# Side-chain swaps in a minibinder against a plant all-beta domain

The target is an alpha-amylase/branching enzyme C-terminal all beta domain-containing protein from Mesangiospermae, possibly just one domain of it: MVKNDQKSKDMMRIEESHNILSSEPPNVHHISDSNMIISYKRGQLLFVFNFHPTTCYKTYTIGVEEAGEYQLILDTDEASYGGHGLLREDQYLQRTNTKRADGFRNSLEVVLPRRSAQVYKLTRILTT

The starting binder has 71 residues: DEKEDREIMKQIYKDLAELFKKKPKKSKNKKTAKIMLKLMKKAIKESDNPIKDFVRVLFIKEGILDLLRQN

In silico complex, binder last:
């Protein structure tokens, strides 16, 4: 028997969000087999997955194509998913820096809880 | 339930692994898809929270399908 709970409702919301974005092919930004991290972009959404069963990264660098501001819109480490709530509210908005990573001239530094999926939305493009 | 969710994830992996084997080894995205499949298999094997793992499996499944459809 499947229990209906907040996690089931949140999973359906995530699937709806994924369906909206599945019409665009992924653009892989970062893959590390050794760190067990995958990141790819679909449209304005940057997906970041930590597959590691035990390691959380307090600061992890992901190269990104667009310089700008990225807003966390999904984190499966939230308590509603049975997670540990590792991220603080002041880590939900991330600005790029000019540190080169993954073949891009811009990068984000993000907190990656173990066994997590995160989605960031590019909310502001920095132009000069 | 948790048992059913795990069986669904395993079936998703099996279907993707079969599709992966059918792609030519020189395919543009095959190396990337191989790593994503490897990590998916590991997440399913080591699952301690099926809801979180199901979310990751679903997102990665779509990424793998898109990569394998590109030539």
């Amino acid at each position: 028997m499947v229990k209906n709970d907040q996690k089931s409702k949140d999973m359906m919301r995530i699937e709806e969000s994924h369906n909206i974005l599945s019409s665009e092919p992924p653009n892989v930004h970062h893959i590390s087999d050794s760190n067990m991290i995958i990141s790819y972009k679909r449209g304005q959404l940057l997906f970041v997955f930590n597959f590691h069963p035990t390691t959380c990264y307090k600061t992890y660098t992901i190269g990104v194509e667009e310089a700008g501001e990225y807003q966390l819109i999904l984190d499966t480490d939230e308590a509603s998913y049975g997670g540990h709530g590792l991220l603080r509210e002041d880590q939900y908005l991330q600005r790029t820096n000019t540190k080169r990573a993954d073949g891009f001239r811009n990068s984000l530094e993000v907190v990656l809880p173990r066994r997590s999926a995160q989605v960031y939305k590019l909310t502001r493009i920095l132009t000069t | 339930d948790e048992k059913e969710d795990r069986e669904i994830m395993k079936q998703i992996y099996k279907d993707l692994a079969e599709l992966f084997k059918k792609k030519p080894k020189k395919s543009k995205n095959k190396k990337t898809a191989k790593i994503m499949l490897k990590l998916m298999k590991k997440a399913i094997k080591e699952s301690d929270n099926p809801i979180k793992d199901f979310v990751r499996v679903l997102f990665i499944k779509e990424g793998i399908l898109d990569l394998l459809r590109q030539n």

The binder's second and third helices lie across a largely hydrophobic face of the target that includes V28, I31, M36, I38, F49, F51 and T76. Around it are the target's helical K7, I14 and Y81, acidic D33, and basic R42, R114 and R115.

Nobody has measured binding here, so every structure and outcome is a computed prediction. Each variant is built on and compared with the best design so far, the incumbent. Swaps always refer to binder residues.

## 1. T32D+V55E+L58T+E62R

In this model, T32D+V55E+L58T+E62R appears to leave the binder far worse at binding, with no reliable pose. In the incumbent, T32 rests on target I31 and V55 on target I14 and T76, while L58 and E62 only graze the surface. Putting acids into those nonpolar contacts may be costly, but no single swap can be blamed.

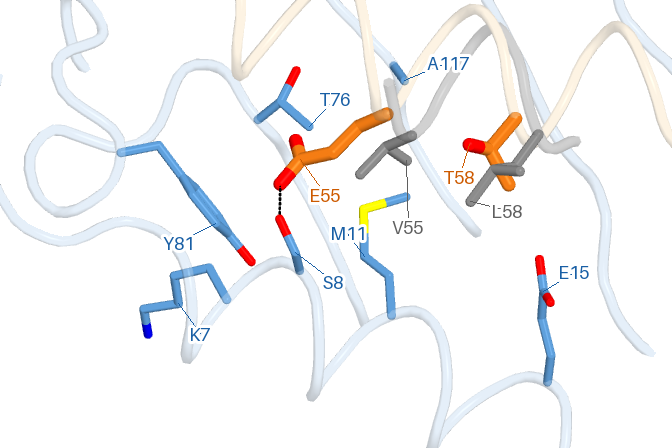
V55E and L58T near target M11, E15 and T76, with old side chains gray, new ones orange and target residues blue. Here and below, any dashes link polar atoms that lie close in one sampled model; the discussion ignores those that don't recur across predictions.

## 2. L39R

The model says L39R weakens the interface. The leucine, in helix 2, nestles against target M36, I38 and F51, and without it no dependable pose emerges. This particular docking arrangement probably relies on that hydrophobic fit.

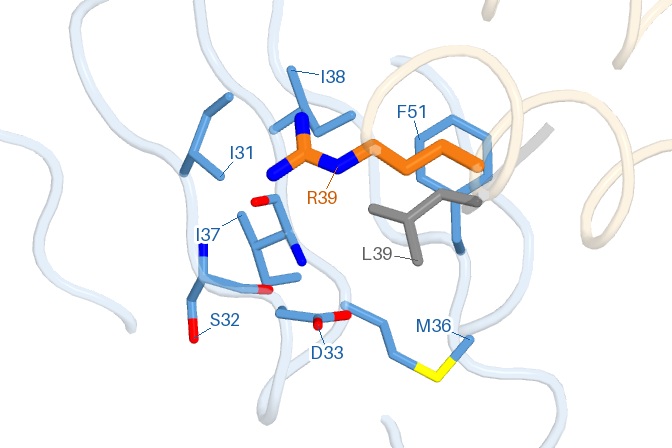
L39R laid onto the earlier pose, beside target M36, I38 and F51.

## 3. I35W+V55R

Put simply, I35W+V55R is predicted to stick about as well as the incumbent, though in a different pose. W35 loses the isoleucine's contact with target I31. R55 hydrogen-bonds to the backbone of target T76 and G82 and forms a salt bridge with D77. Gains and losses may cancel, and the starting design stays.

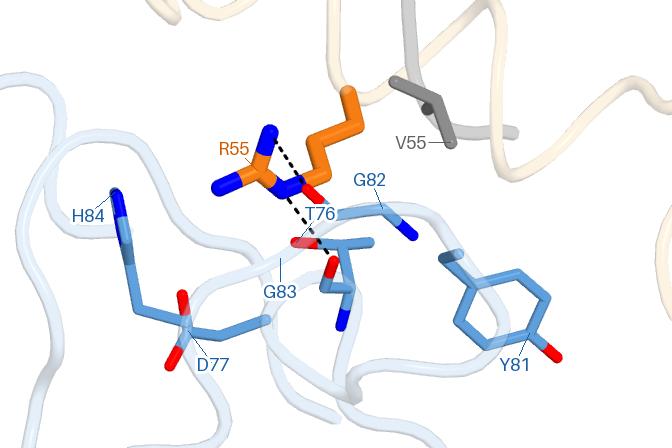
V55R near target T76, D77 and G82, with the old binder laid onto the new pose.

## 4. E4M

E4M appears, in the model, to make binding worse and leaves the pose uncertain. E4 sits in helix 1 with no lasting hold on the target, so the contacts don't explain this one.

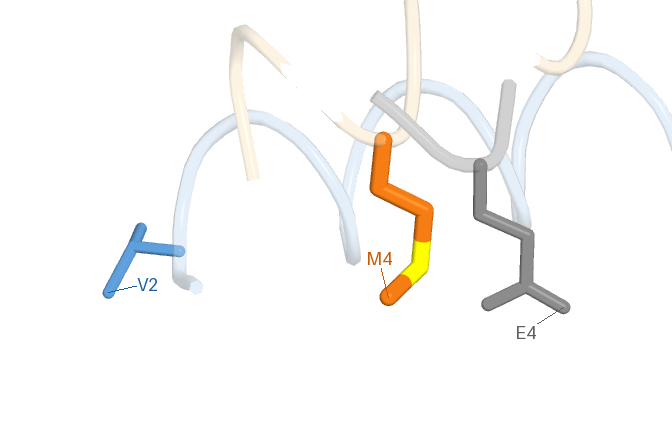
E4M near target V2.

## 5. D1E

According to the model, D1E weakens the interface, and the binder has no convincing placement. The terminal aspartate touches target M1. Glutamate keeps the charge and adds just one methylene, so there is no clear chemical explanation.

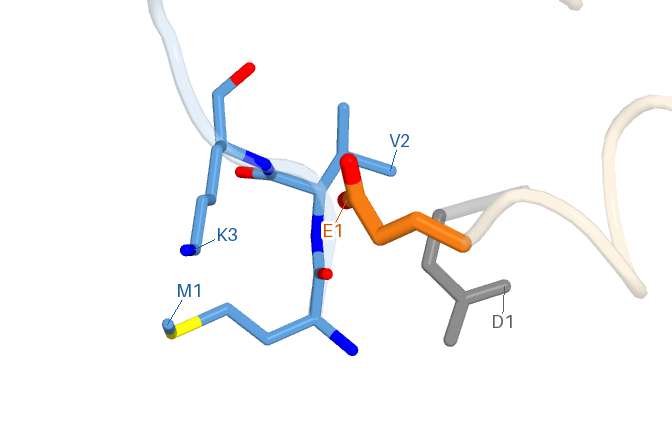
D1E laid onto the earlier pose, near target M1, V2 and K3.

## 6. D1L+N49T+I51F+F54Q

D1L+N49T+I51F+F54Q is predicted to stick far less tightly, with no trustworthy pose. In the incumbent, D1 touches target M1, N49 hydrogen-bonds to the backbone of target Y81, I51 leans on target K7, and F54 has no steady partner. The shorter threonine might miss that hydrogen bond, but the effects can't be separated.

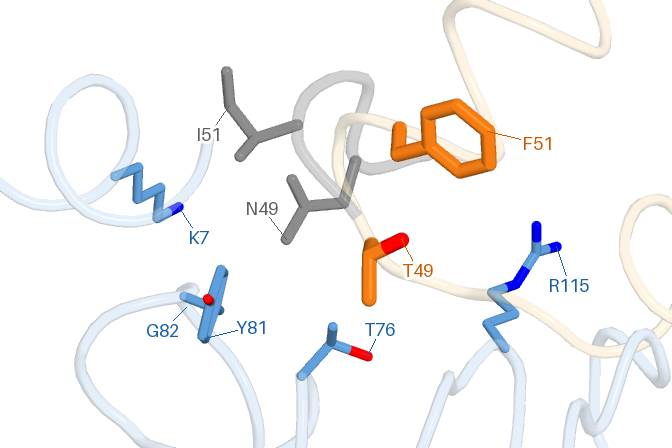
I51F and N49T laid onto the earlier pose, near target K7, Y81 and G82.

## 7. E46A

In this model, E46A leaves the binder worse at binding and its position unresolved. E46 hydrogen-bonds to target R115 through its own backbone, which alanine retains. Losing an acid near that arginine could matter in this pose, but the contact alone doesn't account for the drop.

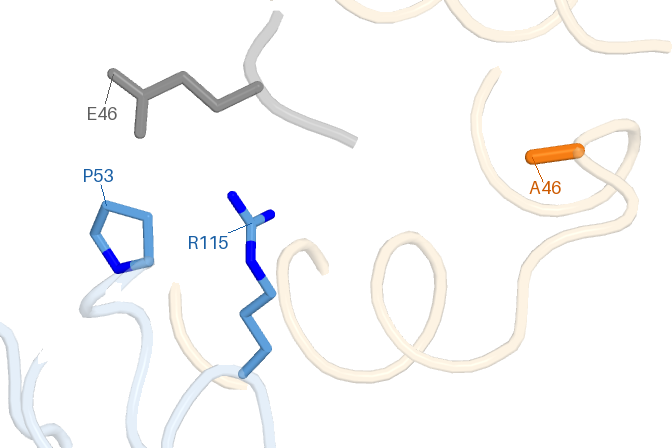
E46A laid onto the earlier pose, beside target P53 and R115.

## 8. E4W+L39M+N49E+I51Q

The model says E4W+L39M+N49E+I51Q weakens the interface, and it finds no reliable pose. Apart from E4, these residues all touch the target: L39 at M36, I38 and F51, N49 at the Y81 backbone, and I51 at K7. Methionine keeps position 39 hydrophobic, but its effect is confounded with the other swaps. The starting design remains the incumbent.

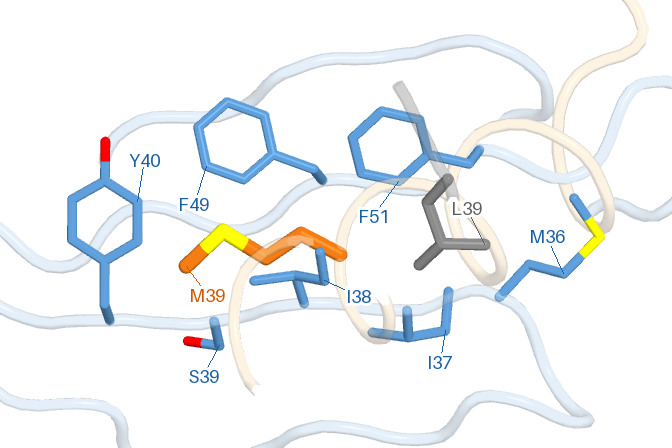
L39M laid onto the earlier pose, among target M36, I38, F49 and F51.

## 9. I51K

Put simply, I51K is predicted to make the binder stick far more tightly, and it becomes the incumbent. Where the isoleucine in helix 3 met target K7, the lysine lies against target Y81. That plausibly suits it, since lysine can rest its methylenes on an aromatic ring while keeping its charge in water.

The pose shifts too. Binder M36 gains target F49, F54 gains target K7, and V55 gains target D10. Meanwhile, binder I35 leaves target I31, L39 leaves target M36, and K38 loses its salt bridge to target D33. The benefit may come from this reseating as much as from the lysine's own contact.

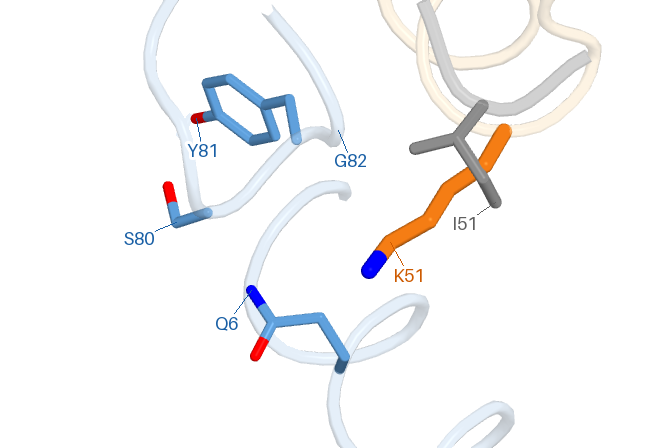
I51K near target S80, Y81 and G82, with the old binder laid onto the new pose.

## 10. N29Q

In this model, N29Q leaves binding about the same. The loop asparagine only brushes target P26 and V28. The longer glutamine reaches the P26 backbone with a hydrogen bond, and binder K28 picks up target V28. An exposed hydrogen bond may gain little over bonding to water, and the swap isn't kept.

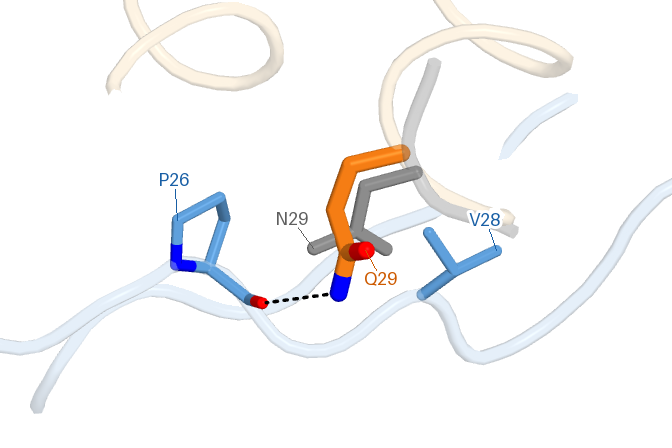
N29Q beside target P26 and V28.

## 11. D5E+E46T+D48S+K51F

The model says D5E+E46T+D48S+K51F greatly weakens the interface. The pose changes, and none of the new residues holds a steady contact. Gone are the salt bridges from D5 to target K7 and from D48 to target R115, the backbone hydrogen bond from E46 to R115, and K51's contact with target Y81. Given variant 9, losing the lysine is a reasonable suspect, though it isn't isolated here.

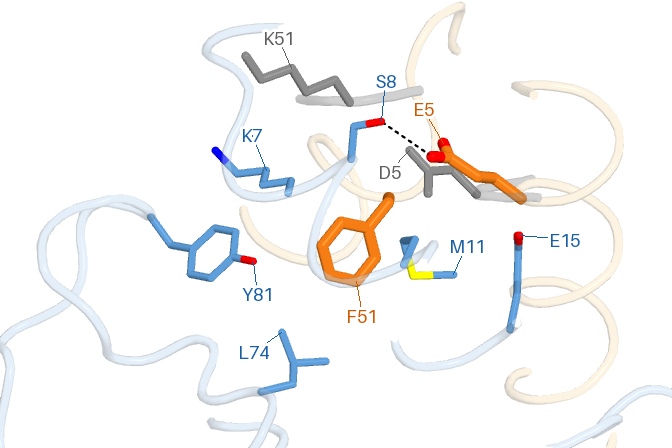
K51F and D5E near target K7, M11 and Y81, with the old binder laid onto the new pose.

## 12. L39R+R56L

L39R+R56L is predicted to stick more tightly, so both swaps join the incumbent. L39 was by now touching only target F51. R39 keeps that contact, adds target M36 and forms a salt bridge with target D33. L56 gives up the arginine's hydrogen bond to the target R115 backbone but lies along R115, S116 and A117, removing a positive charge from a basic neighborhood.

Elsewhere, binder T32 trades target V28 for I38, A43 meets target R115, and E46 replaces D48 as R115's salt-bridge partner. Binder K52 loses its bridge to target D77.

L39R alone is unfavorable in variant 2, so its effect seems to depend on the shifted pose, on R56L, or on both.

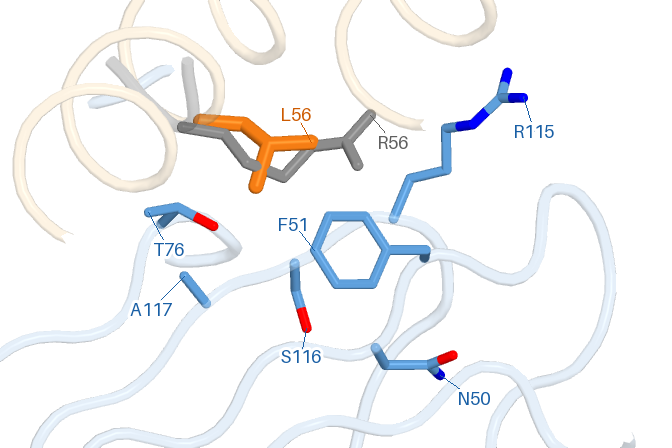
R56L against target R115, S116 and A117.

## 13. L56P+F59K+E62D+N71L

In this model, L56P+F59K+E62D+N71L appears to make binding far worse, with no credible pose. Proline probably disrupts helix 3 where L56 meets target R115 through A117. Lysine brings a charge to where F59 sits among target I14, L74, T76, A117 and V119. Either could be damaging, though neither is tested alone. The other changes involve E62, against target I14 and H18, and N71, which skims target P25.

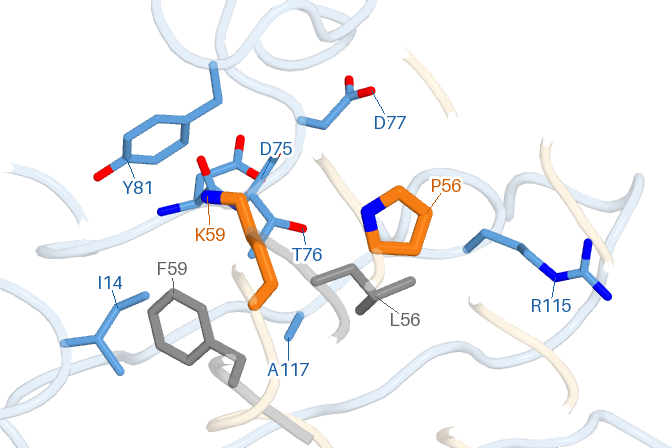
F59K and L56P laid onto the earlier pose, near target I14, T76, R115 and A117.

## 14. D5E+E62D

The model says D5E+E62D leaves the interface about as strong, and the incumbent stays. E5 still touches target K7 but loses the salt bridge, while D62 keeps target I14 and H18. This suggests that these conservative swaps aren't the main trouble in variants 11 and 13.

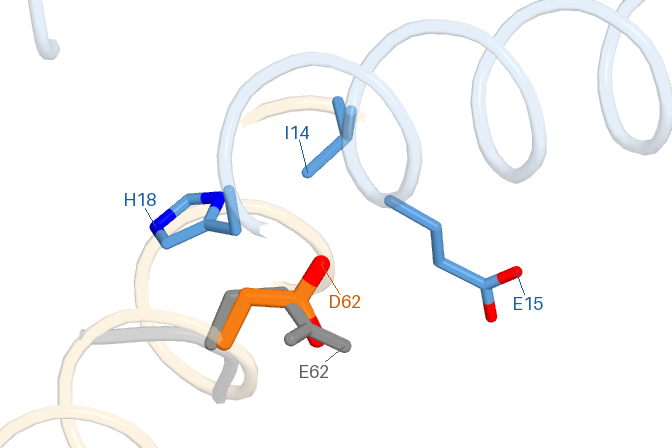
E62D beside target I14, E15 and H18.

## 15. R6I+N29Y+A43V+F59V

Put simply, R6I+N29Y+A43V+F59V is predicted to make the binder stick more tightly, and all four swaps carry forward. Where asparagine hardly reached, Y29 lies against target P26 and V28 and hydrogen-bonds to their backbone. Its ring offers more nonpolar surface than the glutamine of variant 10, which may help.

V59 covers less than phenylalanine did, touching target F49 and A117, but stays hydrophobic. V43 loses alanine's contact with target R115, and position 6 has no steady partner before or after. Binder D48 regains its salt bridge to target R115 and L67 meets target V28, while T32 leaves target I31 and K52 leaves target G82. The credit belongs to the whole set.

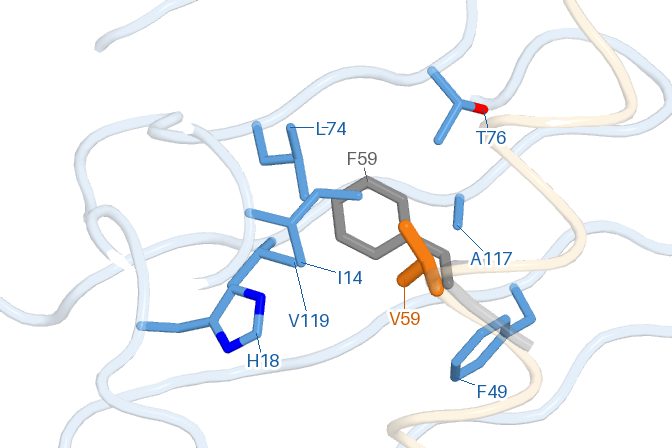
F59V among target I14, F49, L74 and A117.

## 16. I8Y

In this model, I8Y leaves the binder no better or worse at binding, and it isn't adopted. Neither side chain at this helix 1 position engages the target consistently, which probably explains the indifference. Elsewhere, binder L67 picks up target Y40.

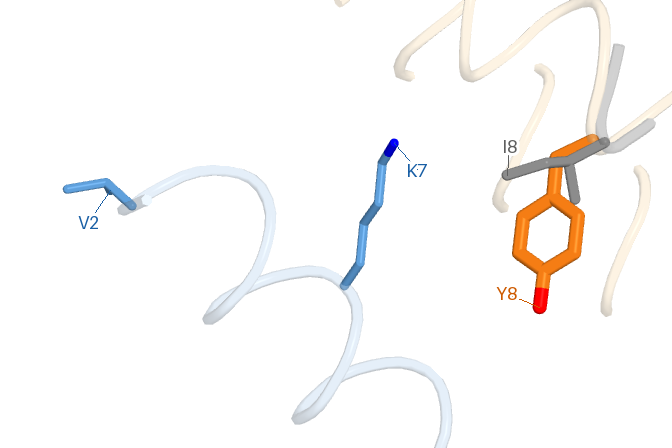
I8Y near target V2 and K7.

## 17. E4A+E46R

The model says E4A+E46R leaves the interface essentially intact, so the incumbent stands. Position 4 has no steady contact either way, and position 46 only grazes target R115 as glutamate or arginine. The charge reversal is probably tolerated because this residue is peripheral in the current pose.

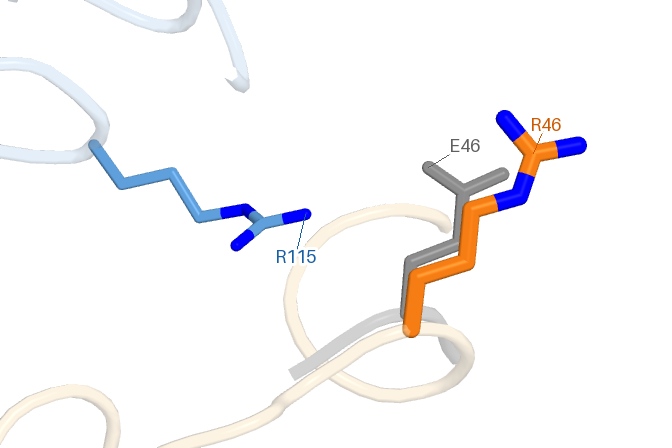
E46R near target R115.

## 18. D5W+V55W

D5W+V55W is predicted to stick about as tightly as before, and it isn't kept. W55 retains valine's contacts with target T76 and Y81 and adds K7 and M11. Binder K52 also gains target G82, and E62 gains target E15. However, W5 forfeits the salt bridge to target K7, which may offset the extra packing.

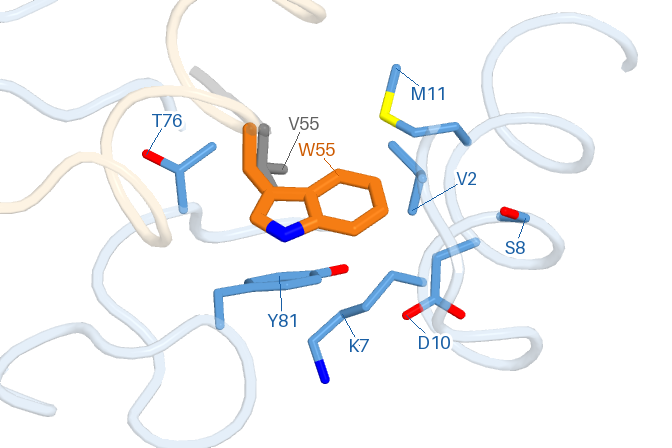
V55W among target K7, M11, T76 and Y81.

## 19. L58A

In this model, L58A appears to make no real difference to binding, and the incumbent stays. Alanine still touches target M11, as leucine does, so the larger side chain seems to add little here.

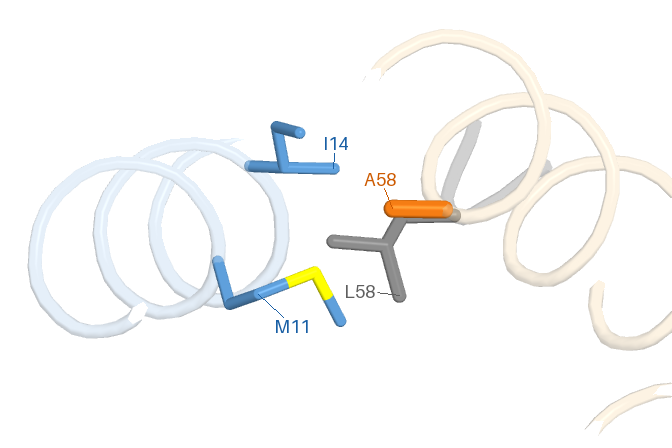
L58A beside target M11 and I14.

## The final design

The overall best is variant 15, which carries R6I+N29Y+L39R+A43V+I51K+R56L+F59V. It has a confidently modelled interface and is predicted to bind far better than the start.

Its sequence is: DEKEDIEIMKQIYKDLAELFKKKPKKSKYKKTAKIMLKRMKKVIKESDNPKKDFVLVLVIKEGILDLLRQN

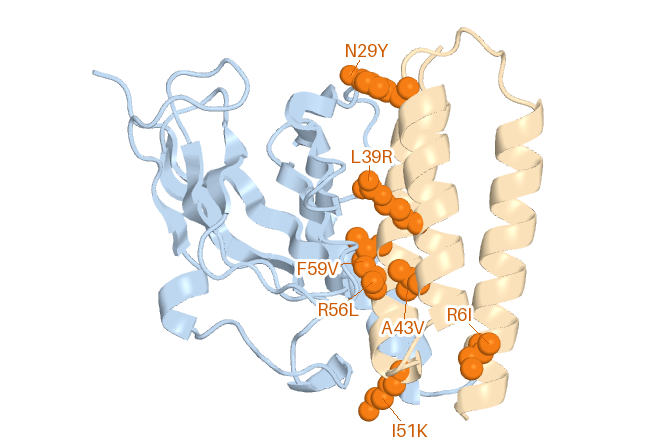
The final complex, with the target pale blue, the binder pale orange and side chains that differ from the start as orange spheres.

## What this target wants

The predictions favor a nonpolar center, with binder M36, V59 and I60 covering target F49 and its neighbors, and L56 lying along target R115 through A117. At binder position 51 they favor lysine against target Y81, the only swap that brings a large predicted gain by itself.

At the rim, the favored design pairs opposite charges: binder R39 with target D33, D48 with target R114 and R115, and D66 with target R42. Binder Y29 and L67 cover target P26 and V28. The support for R39, L56, Y29 and V59 comes only from combined swaps, and R39 depends on context.

The predictions argue against proline in helix 3, lysine at binder position 59 and acids at 32 and 55, although each appears only alongside other changes. Binder positions 8, 46, 55, 58 and 62 tolerate some variation in the later designs, but extra bulk or contact there brings no clear predicted gain.